Antibody variants against thioredoxin

Thioredoxin is a small redox protein that reduces disulfide bonds in other proteins. The binder is an antibody Fv, numbered sequentially along each chain. Every structure and outcome here is computed, and none rests on a binding measurement.

Target sequence: MVKIINNNEFINEVENKDGLVVVDFFATWCGPCKMLSPIYEALGNEMVEKANFLKVDIDQSIELAQKFEVSTVPTMLIFKDGKPVDRLIGFMPKENLKNKIESYM

Starting antibody: VH: EVQLVQSGAEVKKPGSSVKVSCKASGGSFTFALYSWVRQAPGQGLEWMGVIFPLIDITNYAQKFQGRVTITADESTSTAYMELSSLRSEDTAVYYCAREDLEDDYFDYWGQGTLVTVSS VL: NFMLTQPHSVSESPGKTVTISCTRSSGEYGDYSFQWYQQRPGSAPTTVIYEDKPRPSGVPDRFSGSIDSSSNSASLTISGLKTEDEADYYCQSEEISTFYGVFGGGTKLTVL

Backbone model:
Amino acid sequence: MVKIINNNEFINEVENKDGLVVVDFFATWCGPCKMLSPIYEALGNEMVEKANFLKVDIDQSIELAQKFEVSTVPTMLIFKDGKPVDRLIGFMPKENLKNKIESYM
Amino acid sequence: EVQLVQSGAEVKKPGSSVKVSCKASGGSFTFALYSWVRQAPGQGLEWMGVIFPLIDITNYAQKFQGRVTITADESTSTAYMELSSLRSEDTAVYYCAREDLEDDYFDYWGQGTLVTVSS
Amino acid sequence: NFMLTQPHSVSESPGKTVTISCTRSSGEYGDYSFQWYQQRPGSAPTTVIYEDKPRPSGVPDRFSGSIDSSSNSASLTISGLKTEDEADYYCQSEEISTFYGVFGGGTKLTVL
């Protein structure tokens, strides 16, 4: 399962990481988030050697959602070497997500 | 507006199988979860399993693993539940339920299908 | 792999408020969703609350839900009780990534 991280973990898991990290901002009440979740898990397993996949629950990490101006769920942020390089809003098919992530490799 | 219409009541002998249909109208058929839930007389709701047609994910309650098969046919917008090796304790009303994943405010239930297993 | 525990019954007078609890035996709040269903005698269940968010169209605003992640539980609150609220109430929890679901045993609400 993809790890759900909080504000304390974000520094070490995202900001202090070299390479690609993808962070899915989600909520448990969000239908499109439920639709994305199995795709996100599968892709995280497929791409384990290429990128780290993480999740943030916006109701449990309000400060992170505010910091990155997440106003819609799901929102995925792509980080490269600790810096945000892309923002993907809403559900998307697995191959589209994979292609977006690979474009930053 | 989403509606779920299930197939009619059935009387079955022990050891046989039953296949209940659940036809969906309205909304997107594949962007939803279809769950099967049964209720024996005087008992509570019992979750049997689920299908997500968009990416063909199924899961079954452990109690029914090996006896239940849940499928979906996008061309007819119909979900199916098949329960094999029927026993008298399988007598129940079988419901399909839909959770719309494009709009997470709406769930819909079918009218229920009574399956009676008797000799 | 988990169970949901609800009280078997609750009762309260018309006009008052009742809260029905649902406690999950394991797992983290962020991994699972909660839903509430109402079932009147002889009828199919209907959805009354999806998580702790706004209720479906047609559900009175006196029905509300809440989540307590620290105790791994959800609550259904019905204020301004009416005799028409007498029903069985079921909670359900679903795992987010697999959609595996579990129902609670149900709670019979009596309005005295």
């Amino acid at each position: 399962m993809v790890k759900i991280i909080n504000n304390n973990e974000f520094i070490n898991e995202v900001e202090n990481k070299d390479g690609l990290v993808v962070v899915d901002f989600f909520a448990t009440w969000c239908g499109p988030c439920k639709m994305l979740s199995p795709i996100y898990e599968a892709l995280g397993n497929e791409m384990v050697e290429k990128a780290n996949f993480l999740k943030v629950d916006i109701d449990q990490s309000i400060e992170l959602a505010q910091k990155f101006e997440v106003s819609t769920v799901p929102t995925m942020l792509i980080f490269k070497d600790g810096k945000p390089v892309d923002r993907l809003i809403g559900f998307m098919p697995k191959e589209n997500l994979k292609n977006k992530i690979e474009s930053y490799m | 507006e989403v509606q779920l219409v299930q197939s009619g009541a059935e009387v079955k002998k022990p050891g046989s199988s039953v296949k209940v249909s659940c036809k969906a109208s309205g909304g997107s058929f594949t962007f939803a979860l279809y769950s099967w839930v049964r209720q024996a007389p005087g008992q509570g709701l019992e979750w049997m399993g689920v299908i997500f047609p968009l990416i063909d994910i199924t899961n079954y309650a452990q109690k029914f693993q090996g006896r239940v098969t849940i499928t979906a046919d996008e061309s007819t917008s119909t979900a199916y539940m098949e329960l094999s090796s029927l026993r008298s304790e399988d007598t129940a009303v079988y419901y399909c339920a839909r959770e719309d994943l494009e709009d997470d405010y709406f769930d819909y239930w079918g009218q229920g299908t009574l399956v009676t297993v008797s000799s | 792999n988990f169970m949901l525990t609800q009280p078997h019954s609750v009762s309260e007078s018309p006009g008052k408020t009742v809260t029905i609890s649902c406690t999950r035996s394991s797992g983290e709040y962020g991994d699972y969703s909660f839903q509430w269903y109402q079932q009147r005698p002889g009828s199919a269940p209907t959805t009354v609350i999806y998580e702790d968010k706004p209720r479906p169209s047609g559900v009175p605003d006196r029905f509300s839900g809440s989540i307590d992640s620290s105790s791994n539980s959800a609550s259904l609150t019905i204020s301004g009780l009416k005799t028409e609220d007498e029903a069985d109430y079921y909670c359900q929890s679903e795992e987010i990534s697999t959609f595996y679901g579990v129902f609670g045993g149900g709670t019979k609400l009596t309005v005295l």

The site centers on a helical stretch of thioredoxin that includes K34, M35 and P38, with loop residues T28 and W29 nearby. At the start, target K34 forms salt bridges with heavy-chain E99 and light-chain E94. Each variant is built on, and compared with, the best design so far, called the incumbent.

What do heavy-chain L101T + light-chain F99I do? The leucine lies against target G31, K34 and M35, and the phenylalanine against K34 and P38.

Prediction: A large loss, with no reliable placement of the antibody on the target. Both replacements are smaller and branch near the backbone, so they may cover the helix poorly.

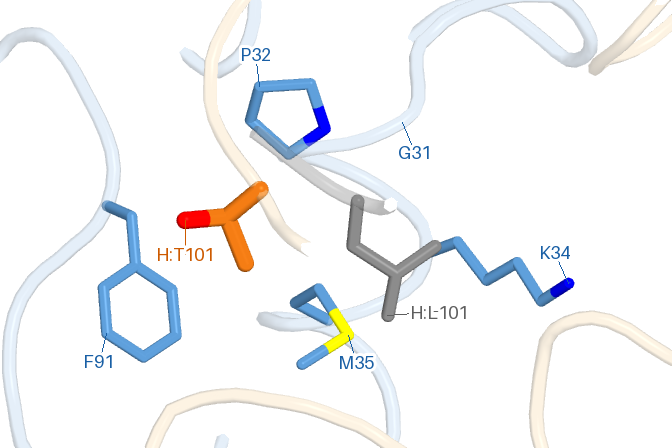
Heavy-chain L101T, with the old side chain in gray, the new one in orange and target residues, including G31, K34 and M35, in blue. Dashes in these pictures mark polar contacts in a single prediction; the text goes by what most predictions agree on, which may be fewer bonds.

How does light-chain F99Y fare, adding a hydroxyl to the ring that meets target K34 and P38?

Prediction: It scores above the start and becomes the incumbent. Tyrosine keeps both contacts and adds a hydrogen bond to the backbone of K34, the likely source of the gain.

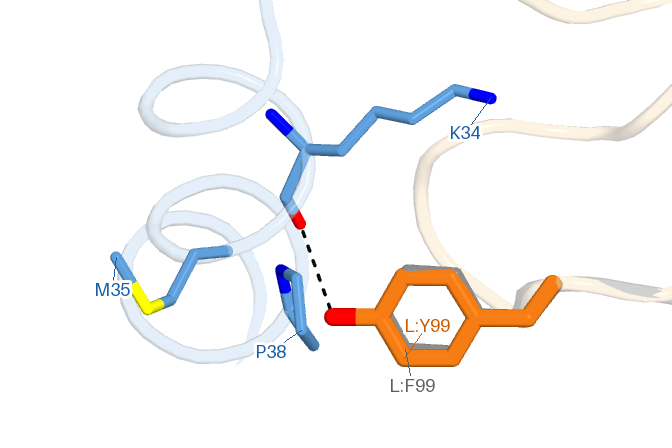
Light-chain F99Y beside target K34, M35 and P38.

What follows from heavy-chain F106E + light-chain I96L? F106 has no lasting target contact, while I96 touches target F26, K34 and S37.

Prediction: The pair is predicted to stabilize the complex and is carried forward. L96 rests on target F26 and T28, light-chain S97 gains contact with target E41, and E106 stays out of the interface. Leucine may fit this patch better, but either edit could be responsible.

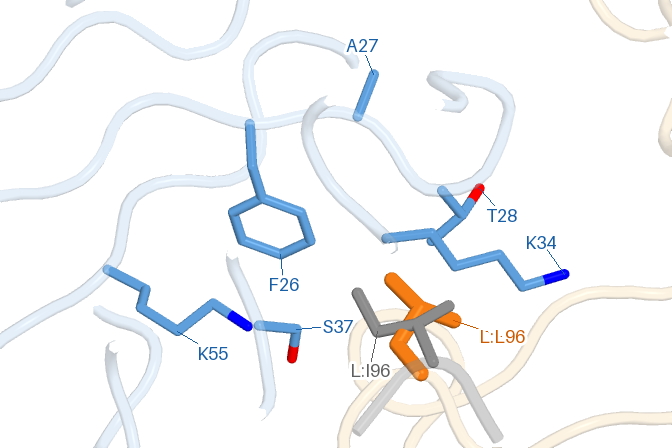
Light-chain I96L among target F26, T28, K34 and S37.

What happens with heavy-chain F31K, where the phenylalanine leans on target M35?

Prediction: This variant is expected to be a weaker binder. Lysine still reaches M35, but a flexible, charged side chain probably suits the nonpolar methionine less well than an aromatic ring does.

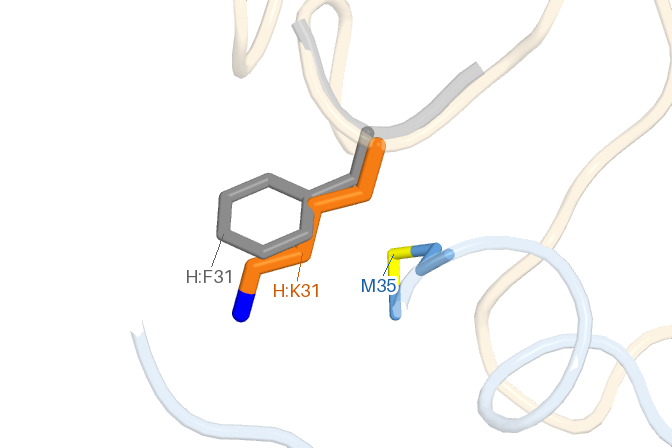
Heavy-chain F31K next to target M35.

What about light-chain Q35E + S97M? The glutamine only grazes target K34, and the serine contacts target S37 and E41.

Prediction: The variant scores below the incumbent. E35 remains at the margin of K34, forming no salt bridge. The new methionine touches target M1 and E41, and heavy-chain L54 loses contact with target F91. An unpaired charge or that lost packing could explain the drop.

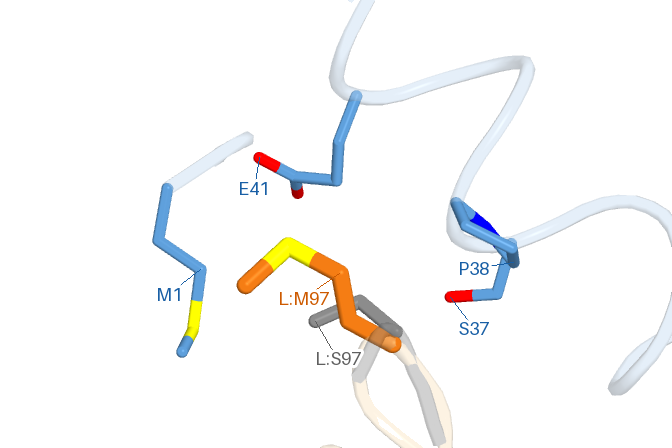
Light-chain S97M with target M1, S37, P38 and E41.

How do heavy-chain L101I + light-chain Y32H compare? L101 covers target G31, K34 and M35, whereas Y32 just brushes target T28.

Prediction: They are predicted to be strongly deleterious. Isoleucine retains G31 and M35 but loses K34, histidine stays marginal at T28, and heavy-chain L54 picks up M35. Leucine's shape may be needed to reach K34, though the histidine could also contribute.

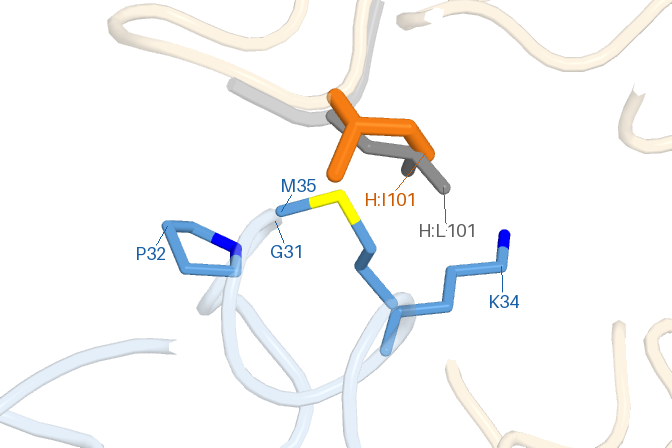
Heavy-chain L101I near target G31, P32, K34 and M35.

What is the effect of light-chain D31E + L96D? The aspartate touches target M1, and the leucine sits on target F26 and T28.

Prediction: A large predicted loss. E31 shifts to F26, D96 shifts to K34 without forming a salt bridge, and light-chain E51 loses its packing against target W29. Replacing a nonpolar partner of F26 with an acid is plausibly costly.

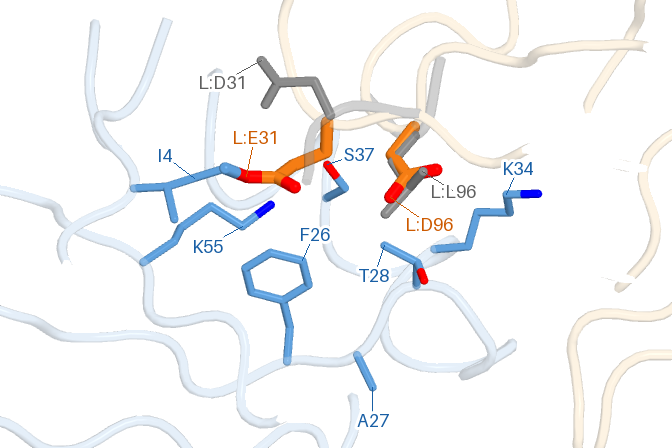
Light-chain D31E + L96D with target I4, F26, T28 and K34.

Where do heavy-chain L101Y + light-chain S33E land? The leucine contacts target G31, K34 and M35, while the serine, in the incumbent, lightly touches T28 and K34.

Prediction: Far below the incumbent, and no dependable binding arrangement emerges. Both side chains grow, so crowding around K34 is a possible cause.

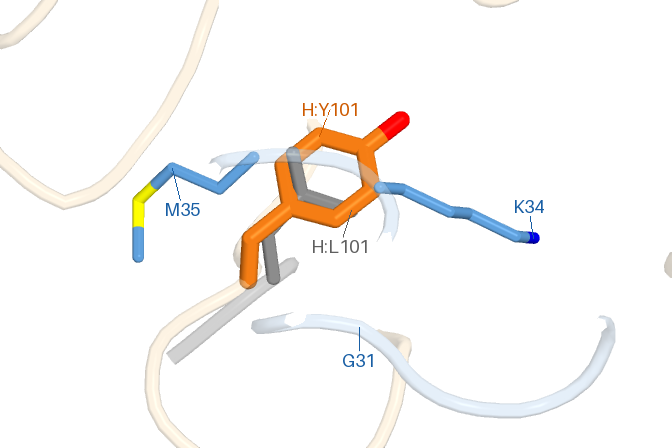
Heavy-chain L101Y beside target G31, K34 and M35.

What comes of heavy-chain E102D + light-chain Y99P? E102 skims target P32 and M35, and Y99 lies against target K34 and P38, hydrogen bonding to the K34 backbone.

Prediction: The pair is predicted to destabilize the complex greatly, leaving its geometry uncertain. Proline has neither the aromatic ring nor the hydroxyl, and it may also distort the loop.

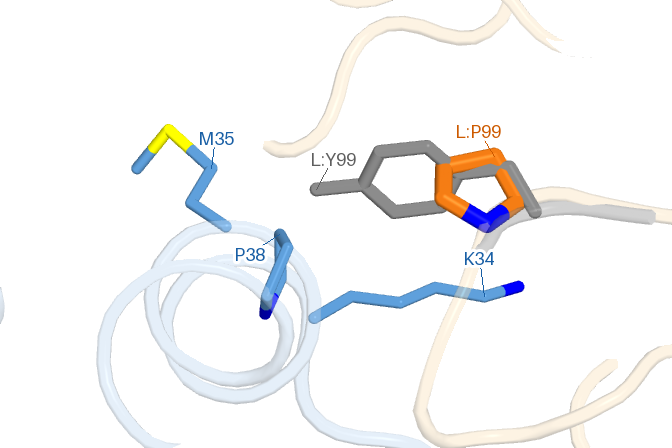
Light-chain Y99P, laid onto the earlier design's pose, with target K34, M35 and P38.

How do light-chain D31E + Y99E fare? D31 meets target M1, and Y99 engages target K34 and P38.

Prediction: A much weaker binder is expected, and its position on the target is unresolved. An acid near a lysine can look attractive, but K34 has acidic partners from the outset, and glutamate probably cannot replace the ring's packing.

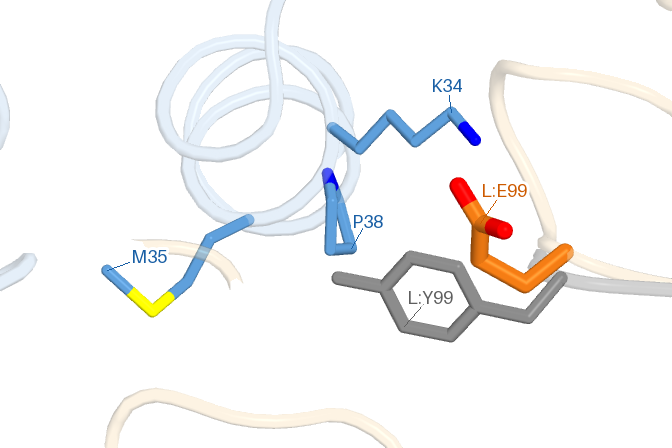
Light-chain Y99E near target K34, M35 and P38.

What do heavy-chain F52L + light-chain D31E change? The phenylalanine rests against target M35, and the aspartate against target M1.

Prediction: A loss relative to the incumbent. L52 hardly reaches M35, while E31 touches target I4 and F26 and approaches the like charge of target D57. Heavy-chain I55 also loses target P38, and light-chain K53 loses target W29. Looser packing and charge repulsion may both contribute.

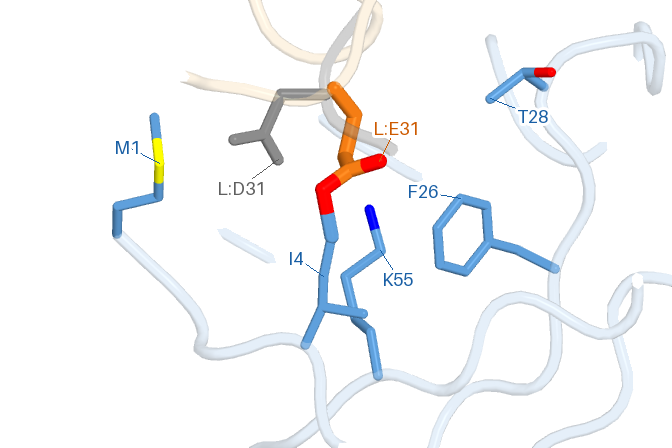
Light-chain D31E among target M1, I4 and F26.

What about heavy-chain I55L, at a residue that touches target P38 and I39?

Prediction: It is about neutral, and the incumbent stays. Leucine keeps I39 but not P38, suggesting that this particular contact with the proline is dispensable.

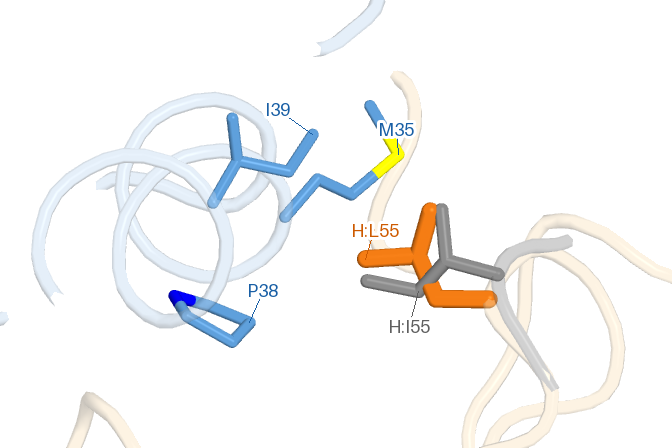
Heavy-chain I55L with target M35, P38 and I39.

How do heavy-chain F52N + light-chain F34E compare? F52 contacts target M35, while F34 has no persistent target contact.

Prediction: The pair is predicted to be beneficial and joins the incumbent. N52 still meets M35, and E34 makes no steady contact. Heavy-chain F31 gains target F91, and heavy-chain L54 gains M35. The smaller asparagine may let its neighbors settle closer, but an indirect effect of E34 is also possible.

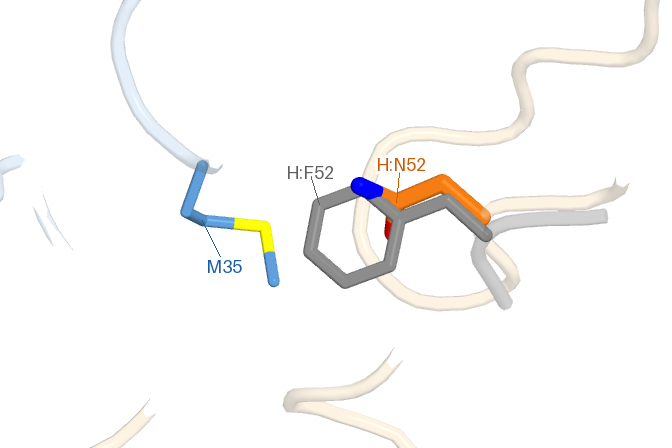
Heavy-chain F52N beside target M35.

What follows from heavy-chain N52L + light-chain Y99P? The asparagine touches target M35, and the tyrosine contacts target K34 and P38, with its hydrogen bond to the K34 backbone.

Prediction: The variant scores far below the incumbent and yields no trustworthy model of the complex. Losing the tyrosine's interactions is a plausible cause, though the two edits cannot be separated here.

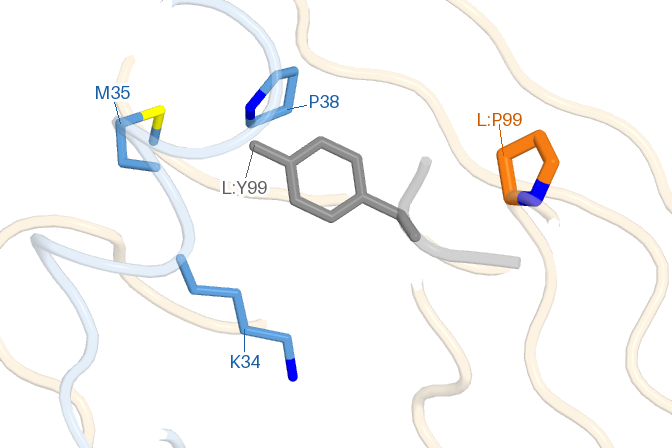
Light-chain Y99P, overlaid on the earlier design's pose, near target K34, M35 and P38.

What does heavy-chain N52L do alone, replacing the asparagine against target M35?

Prediction: It is strongly deleterious by itself, again with no reliable placement. Since both phenylalanine and asparagine support a modelled complex, leucine's branched shape may be at fault, but there are no contacts to confirm this.

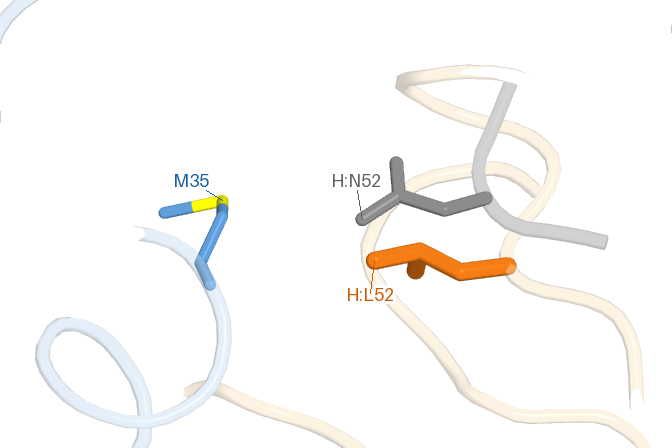
Heavy-chain N52L next to target M35.

What happens with light-chain D52G, where the aspartate has no regular contact with the target?

Prediction: It scores about level with the incumbent and is not kept. Glycine grazes target W29, and heavy-chain E99 gains packing against target K34. Light-chain Y29 loses target Q60, and light-chain E51 loses its hydrogen bond and packing with target T28. These shifts may offset one another.

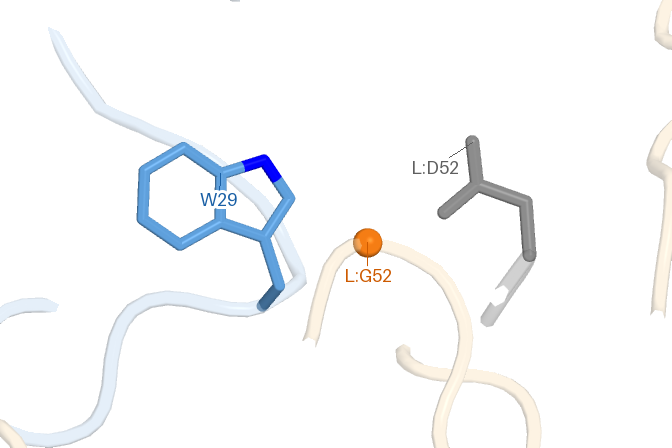
Light-chain D52G near target W29, with the old binder laid onto the new pose.

Where do heavy-chain F31K + light-chain Y99R land? F31 now touches target M35 and F91, and Y99 engages target K34 and P38.

Prediction: A large predicted loss, with the binding geometry undetermined. Both aromatic rings give way to positive charges, which probably suit the nonpolar patch and the neighborhood of K34 poorly.

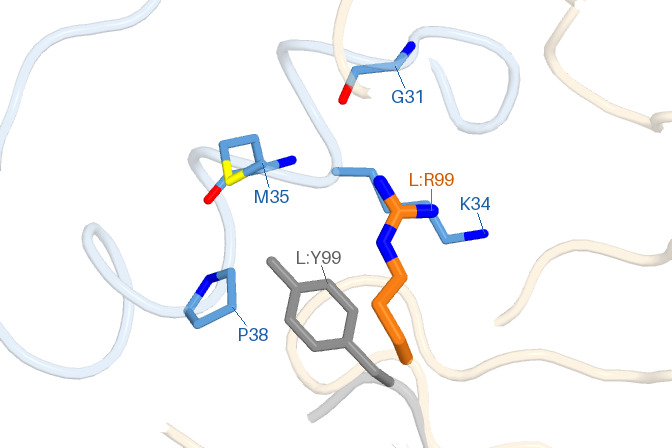
Light-chain Y99R, laid onto the earlier design's pose, with target G31, K34, M35 and P38.

The best design overall carries heavy-chain F52N + F106E and light-chain F34E + I96L + F99Y. It scores far above the start, and its interface is modelled with confidence.

Final antibody: VH: EVQLVQSGAEVKKPGSSVKVSCKASGGSFTFALYSWVRQAPGQGLEWMGVINPLIDITNYAQKFQGRVTITADESTSTAYMELSSLRSEDTAVYYCAREDLEDDYEDYWGQGTLVTVSS VL: NFMLTQPHSVSESPGKTVTISCTRSSGEYGDYSEQWYQQRPGSAPTTVIYEDKPRPSGVPDRFSGSIDSSSNSASLTISGLKTEDEADYYCQSEELSTYYGVFGGGTKLTVL

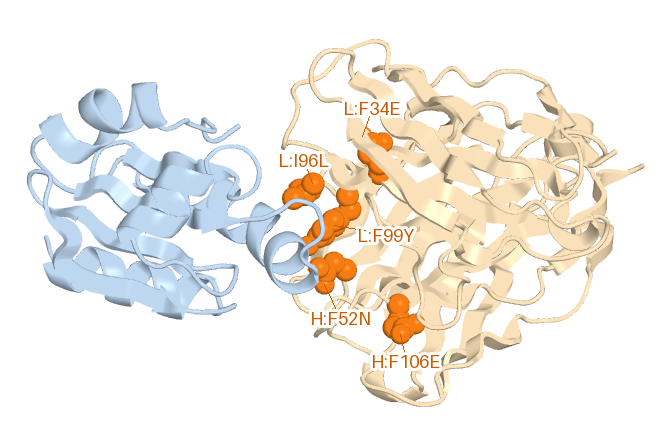
The whole final complex, with the target in pale blue, the binder in pale orange and side chains that differ from the start as orange spheres.

The predictions favor a binder that surrounds target K34. Heavy-chain E99 and light-chain E94 pair with its charge, light-chain S33 hydrogen bonds to it, and heavy-chain L101 lies alongside. Tyrosine is preferred at light-chain 99, where it combines ring packing with a backbone hydrogen bond and gives the only gain traced to a single edit.

Around target M35, P38, I39 and F91, the favored design offers nonpolar side chains at heavy-chain 31, 54, 55 and 57, with a compact asparagine at 52. On the other flank, light-chain L96 covers target F26, while light-chain Y50 and E51 hold target T28 and W29. Leucine at heavy-chain 55 and glycine at light-chain 52 appear tolerated.

The clearest choices to avoid are lysine at heavy-chain 31 and leucine at heavy-chain 52. The predictions also disfavor replacing heavy-chain L101, removing the aromatic ring at light-chain 99, and placing aspartate at light-chain 96 or glutamate at light-chain 31, although that evidence comes only from paired edits.